# Fitting a nanobody to the acidic helices of a DUF4890 protein

How does a binder grip helices covered in carboxylates? Water already serves those groups well, so a binder that displaces it must pay with hydrogen bonds, opposite charges or nonpolar packing. That is the problem posed by our target, a DUF4890 domain-containing protein from Cytophagales.

Target: MTLKFVKHAFSVAMILVSLTSVAQQRQIGTPEERASRQTARMKETLQLSPDQESSVAAINLNYAKQAQSLLEAGGRNLKTAREARSMMKRKDDELEKVLSKDQFKQYQDIKEEMRDAMKERRRQRP

Starting nanobody: QVQLVETGGGLVQPGGSLRLSCTASGFTSRTFSMTWYRQAPGKQRELVAVIFNSGGNTNYTDSVRGRFTISRDNTKNMVYLQMNSLKPEDTAVYYCNVGSGDSWGQGTQVTVSS

A model of the two together, with the target as the first chain:
């Protein structure tokens, strides 16, 4: 085995591992970081009261942790996708109890906007 | 790419009014919220007003509630901010944004000074 092949294989593997880890961290982050960003956005756009902010923060953190556990245990398959959808429905049900009717409608509008944006990105990929 | 163009800023006296406009283009989502933010020197950018895609549903930061009105014209992909009873504390660069996008325009300067 030549030194050139070992160096190239090692460099490519390190680059791939590093890029995957960095990209995954920047898109996902830790559950705490993801929950914090989502709560801050919801506080701002929905104008949450302090009591609502505390409740929303707890809900967002709980479900971010559940999402992380599901990703780590389940992998990328249809069963995991169904569980994720069920988890999101439960999260929305809990948020509905905390948010006002208008705030929950605003939350649903944001979710629909995100869904449409993701669908459009998928259509634009070759 | 999302492109945002803010206009309508200027220098006004306290108590005056301005109407800001934002043209958004290059996005493909048919459902979107539109938001005005502002950034004063040395401060973080803050939300001023949001109008949601379901129409008439709006939110405002407390310091502008009752003085500012956000509105939109979906046929022109425009959002407006009517600013009344302006105060020196409203001095900032004002930016619009579509949804939670990371793209920002140049903004439009609003200066409220006697």
């Amino acid at each position: 085995m030549t030194l050139k092949f070992v160096k190239h294989a090692f460099s490519v593997a390190m680059i791939l591992v590093s890029l995957t880890s960095v990209a995954q961290q920047r898109q996902i982050g830790t559950p705490e970081e993801r929950a914090s960003r989502q709560t801050a956005r919801m506080k701002e756009t929905l104008q949450l009261s302090p009591d609502q902010e505390s409740s929303v923060a707890a809900i967002n953190l709980n479900y971010a942790k559940q999402a992380q556990s599901l990703l780590e245990a389940g992998g990328r398959n249809l069963k995991t996708a169904r569980e994720a959808r069920s988890m999101m429905k439960r999260k929305d049900d809990e948020l509905e109890k905390v948010l006002s009717k208008d705030q929950f409608k605003q939350y649903q509008d944001i979710k629909e906007e995100m869904r449409d944006a993701m669908k459009e990105r998928r259509r634009q990929r070759p | 790419q999302v492109q945002l163009v803010e206009t309508g800023g200027g220098l006004v006296q306290p108590g005056g009014s301005l109407r800001l406009s934002c043209t958004a283009s290059g996005f493909t989502s048919r459902t979107f919220s539109m938001t005005w933010y502002r950034q004063a020197p040395g401060k973080q950018r803050e939300l001023v007003a949001v109008i949601f895609n379901s129409g008439g549903n709006t939110n405002y930061t407390d310091s502008v509630r009752g003085r500012f009105t956000i509105s939109r014209d979906n046929t022109k992909n425009m959002v407006y901010l009517q600013m009344n009873s302006l105060k020196p504390e409203d001095t900032a660069v004002y930016y619009c944004n579509v949804g939670s996008g990371d793209s920002w325009g140049q903004g439009t300067q609003v200066t409220v000074s006697s």

All structures and outcomes here come from comparing computed models, not from measurement. Numbering is sequential along each chain rather than by an antibody scheme. Each round mutates the baseline, the best nanobody so far.

## CDR2 and its surroundings

Round 1. Could S54R/N57Q boost the binder's affinity for the target?

Prediction: Yes, it likely boosts binding. R54 keeps the backbone hydrogen bond to target D109, trades serine's side-chain bond for packing, and adds a salt bridge to target E112. Q57 bonds to and rests against target Q106, as asparagine did. The new charge pair is a plausible cause, though the mutations are not tested separately. Both enter the baseline.

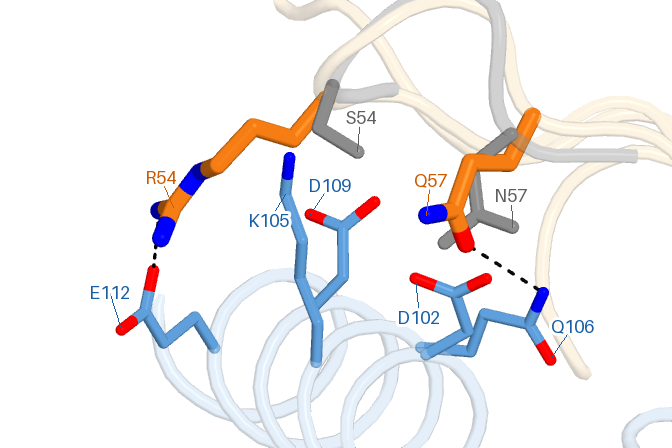
S54R/N57Q near target Q106, D109 and E112, with old side chains gray, new ones orange and target residues blue. Throughout, dashed lines are the polar contacts of just the one model drawn; some don't hold up in repeat predictions, and the text doesn't count them.

Round 2. Would F52L/R54H/N59Q make binding worse or better?

Prediction: Far worse, with no reliable placement on the target. In the baseline, F52 lies against target T45, L46, Q106 and I110, while N59 hydrogen-bonds to target Q106 and the T45 backbone. A smaller hydrophobe, a mostly neutral histidine and a longer amide could each disturb the fit.

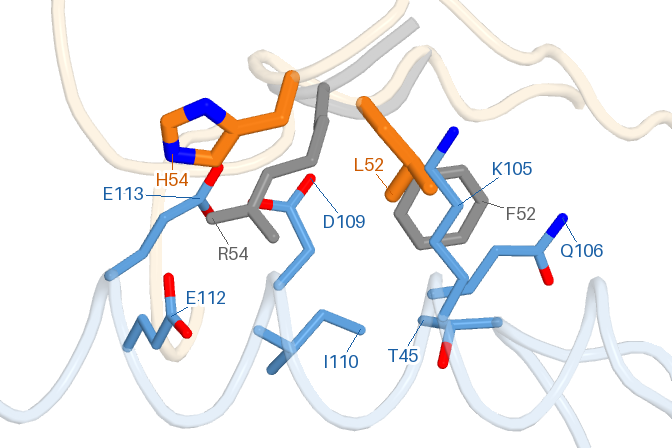
F52L/R54H overlaid on the baseline pose, near target T45, I110 and E112.

Round 3. Suppose we swap in R30L/R54L. Is that an upgrade?

Prediction: No, a large downgrade, and the docking becomes uncertain. R30, in CDR1, has no stable partner, but leucine cannot replace the R54 salt bridge to target E112. Removing two positive charges may also matter against so acidic a surface.

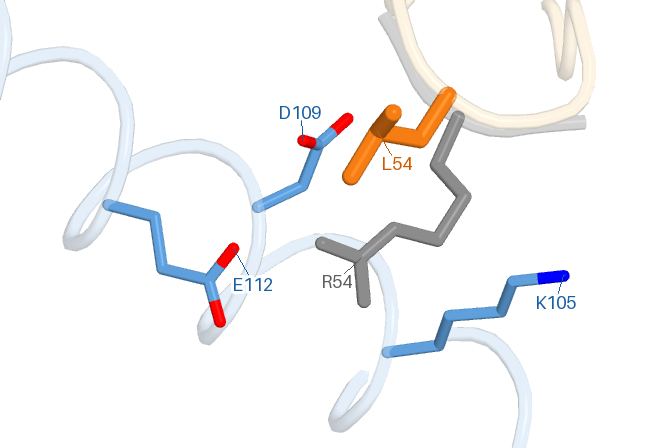
R54L overlaid on the baseline pose, near target D109 and E112.

Round 4. Could R30S/V50N strengthen binding?

Prediction: No, it likely weakens it sharply. Position 30 still has no lasting contact, and position 50 only grazes target T45 either way. Elsewhere, Y37 stops packing against target E44 and F52 against target L46, while other contacts appear. These shifts do not clearly explain so large a drop.

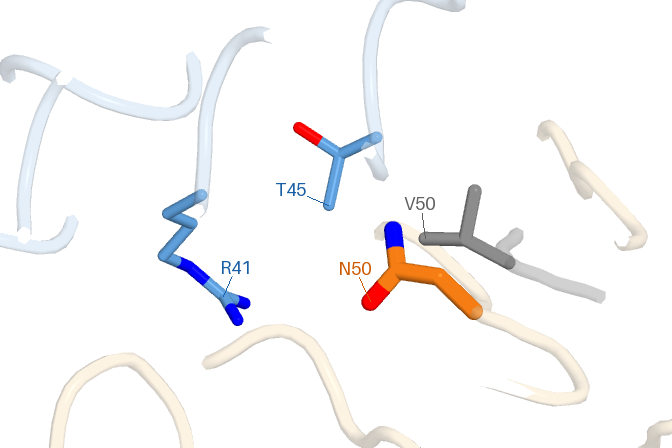
V50N near target R41 and T45.

Round 5. Would R30K/F52L/R54H leave the binder worse or better?

Prediction: Far worse, with no trustworthy complex. This time N59 stays and position 30 remains positive, so suspicion falls on losing the F52 ring, the R54 salt bridge, or both.

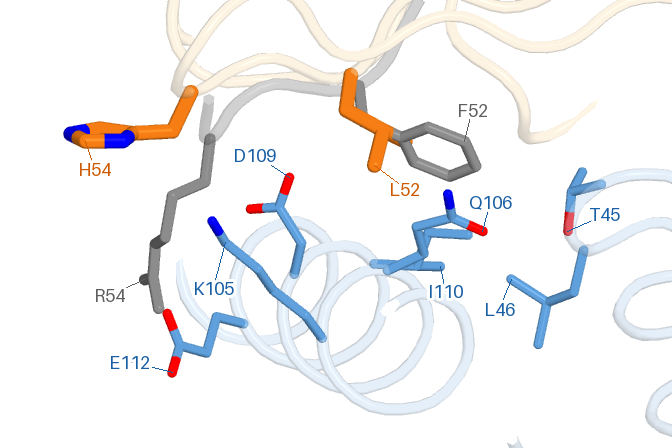
F52L/R54H overlaid on the baseline pose, near target L46, I110 and E112.

## The surface facing target Q106 and E113

Round 6. Suppose we introduce F27K/S33Y/N59L. Is that an upgrade?

Prediction: No, a steep downgrade, with no settled binding mode. F27 has no steady partner, but S33 in CDR1 bonds to target E113 through both backbone and hydroxyl. Tyrosine may be too bulky there, and leucine cannot make the side-chain hydrogen bonds of N59.

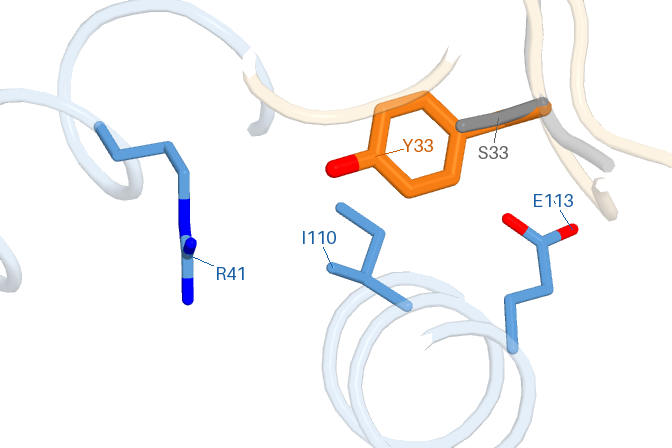
S33Y overlaid on the baseline pose, near target R41, I110 and E113.

Round 7. Could Q57W/N59W raise affinity?

Prediction: No, it likely lowers it greatly, and no dependable pose emerges. Both original amides hydrogen-bond to target Q106. Two large indoles probably cannot reproduce that geometry.

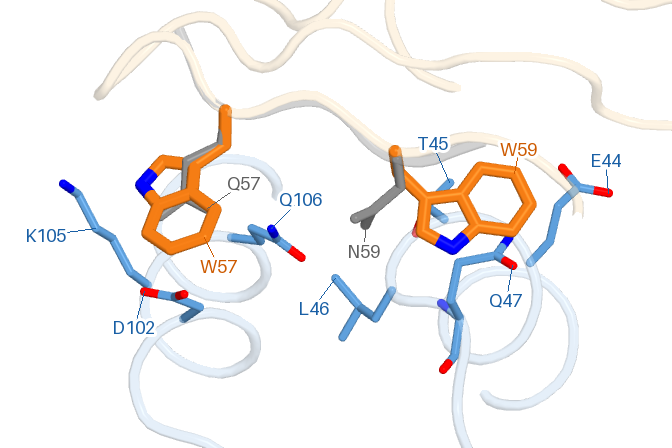
Q57W/N59W overlaid on the baseline pose, near target T45, Q47 and Q106.

Round 8. Hypothetically, would F32H/N59H/S100W make binding worse or better?

Prediction: Worse, and the binder shifts. In CDR3, W100 trades serine's bond to target R41 for one to E113 and packs against target T45, I110 and E113. But H32 only brushes target E113 where phenylalanine packed, H59 loses the bond to target Q106, and framework Y37 releases target E44. The new packing apparently cannot cover those losses.

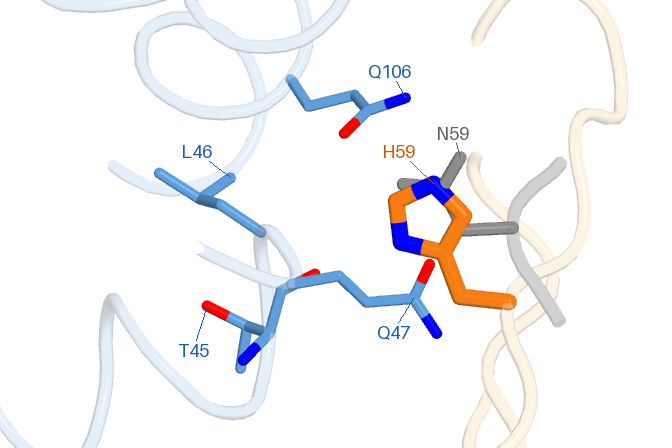
N59H near target T45, L46, Q47 and Q106.

Round 9. Would swapping in F27N/S33Y/F52Y be an upgrade?

Prediction: No, a major downgrade, with no convincing placement. Tyrosine again replaces the small serine facing target E113, and the ring at 52 gains a hydroxyl near target L46 and I110. Either could crowd the interface.

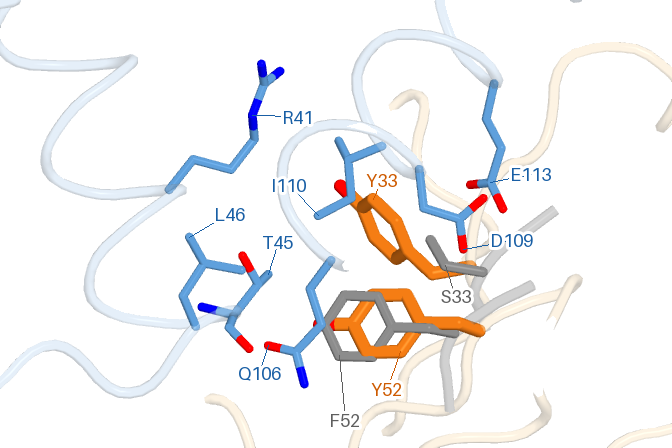
S33Y/F52Y overlaid on the baseline pose, near target L46, I110 and E113.

Round 10. Could R30N/F52Y tighten binding?

Prediction: No, it likely loosens it greatly, leaving the pose unresolved. Burying a hydroxyl where F52 meets target L46 and I110 may be costly. Yet position 30 also loses its charge, so we cannot blame tyrosine alone.

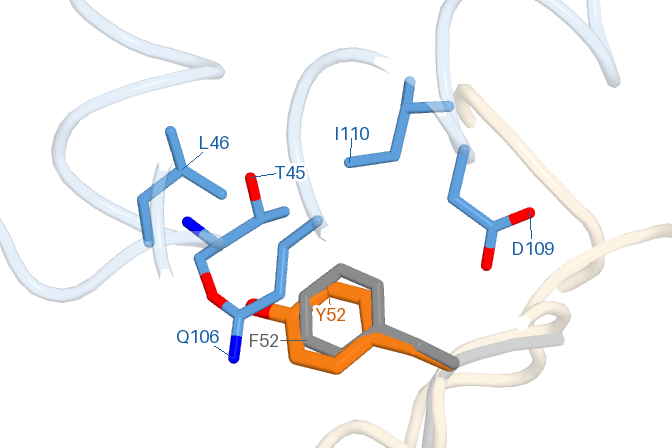
F52Y overlaid on the baseline pose, near target T45, L46, Q106 and I110.

Round 11. Would F27A/S33G make this a worse binder or a better one?

Prediction: Far worse. G33 keeps the backbone bond to target E113 but has no hydroxyl to offer, while position 27 lacks a steady contact before and after. The missing bond may matter, as may a floppier CDR1.

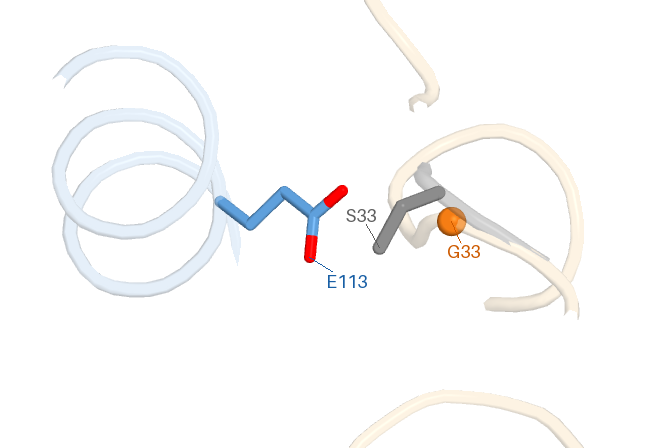
S33G beside target E113.

Round 12. Suppose we try N53Y/R54E/N59L. Is that an upgrade?

Prediction: No, a severe downgrade, with no reliable docking. N53 and R54 both make backbone bonds to target D109 in the baseline. Glutamate at 54 probably repels target D109 and E112, while tyrosine adds bulk and leucine removes the N59 amide.

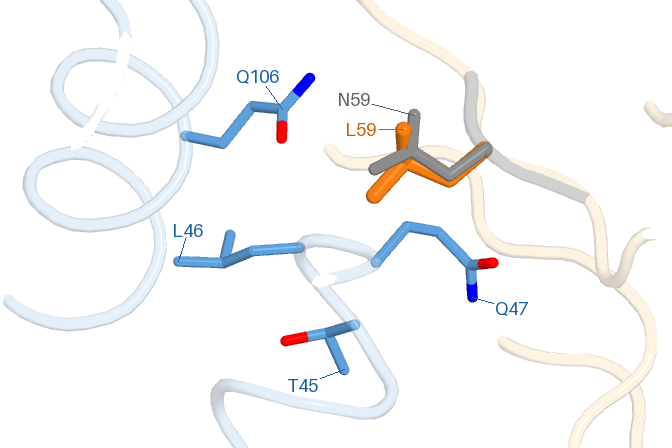
N59L overlaid on the baseline pose, near target T45, Q47 and Q106.

## CDR3 and the neighboring loops

Round 13. Could T28E/S100T/G101L boost affinity?

Prediction: Yes, it likely does. Where S100 bonded to target R41, T100 bonds to target E113, packs against E113 and M114, and reaches target R121 with its backbone. L101 settles against target A117 and E120, where glycine had no stable contact. Position 28 remains unengaged, so the gain plausibly comes from CDR3 covering more of the helix. All three mutations join the baseline.

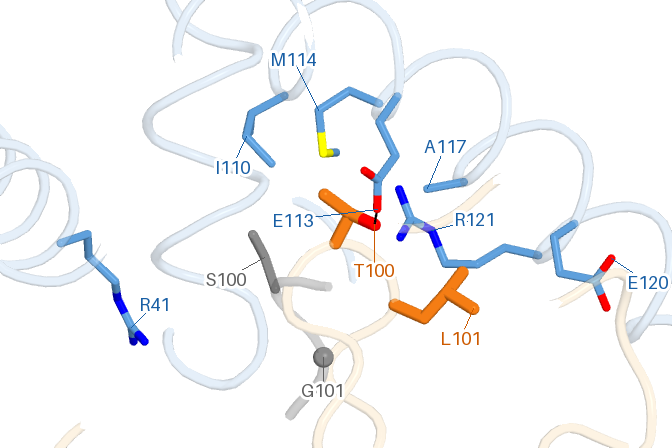
S100T/G101L near target E113, M114, A117, E120 and R121.

Round 14. Would F52L/D102N make binding worse or better?

Prediction: Far worse. L52 still meets target Q106 but loses target I110, and the bonds from Y37 to target E44 and N59 to target Q106 disappear. Binder residue 102 goes from no steady contact to grazing target R121. Leucine seems too small, consistent with rounds 2 and 5, although it is never tested alone.

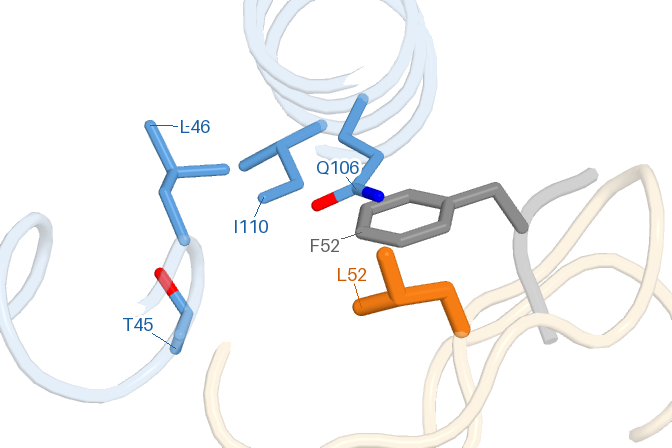
F52L near target Q106 and I110.

Round 15. Suppose we swap in R30S/N53S/T100F. Is that an upgrade?

Prediction: No, a downgrade. F100 adds packing against target I110 and A117 but gives up threonine's hydrogen bond to target E113. S53 gains a bond to that glutamate, while F32 stops resting on it. As in round 8, a large ring at 100 may disturb more than it adds, though the accompanying mutations cloud the comparison.

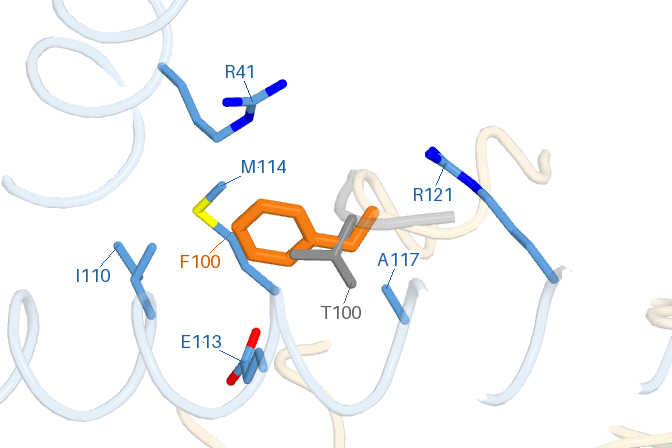
T100F near target I110, E113, M114 and A117.

Round 16. Could T31R/N53S strengthen binding?

Prediction: Yes, it likely strengthens it. In CDR1, T31 only skims target E113 and D116, whereas the longer, positive R31 forms a salt bridge with D116. Position 53 touches the target lightly before and after, so the charge pair is the likelier explanation. Both mutations are kept.

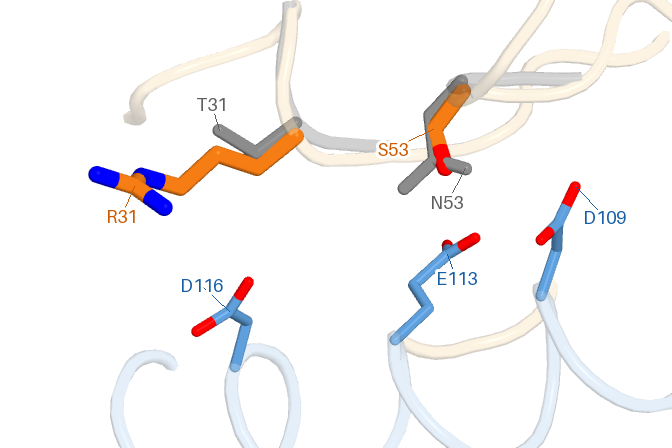
T31R/N53S near target D109, E113 and D116.

## The whole interface

The best design comes from round 16. It carries T28E/T31R/N53S/S54R/N57Q/S100T/G101L and is predicted to bind far better than the start, with a confidently modelled interface.

Final nanobody: QVQLVETGGGLVQPGGSLRLSCTASGFESRRFSMTWYRQAPGKQRELVAVIFSRGGQTNYTDSVRGRFTISRDNTKNMVYLQMNSLKPEDTAVYYCNVGTLDSWGQGTQVTVSS

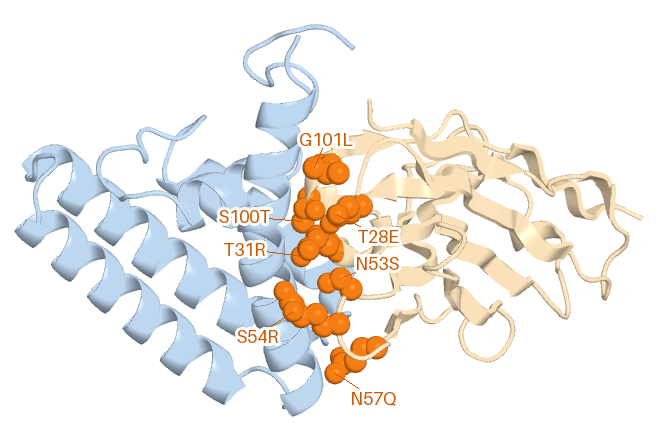
The final complex, with the target pale blue, the binder pale orange and side chains that differ from the start as orange spheres.

So what does this target want? Every mutation comes with others, so lessons about single positions are inferences. At the center, the predictions favor phenylalanine at 52 against target T45, Q106 and I110, amides at 57 and 59 for target Q106, and small hydroxyl side chains at 33 and 100 for target E113. Framework Y37 and L47 meet target E44, while F32 and L101 supply nonpolar packing around target A117.

Along the acidic helix, they favor arginine at 31, paired with target D116, and at 54, which lies against target D109 although its earlier salt bridge is absent from the final model. They disfavor designs that shrink or hydroxylate F52, remove the positive charge at 54, or put bulky rings in place of the hydrogen-bonding side chains at 33, 57, 59 and 100.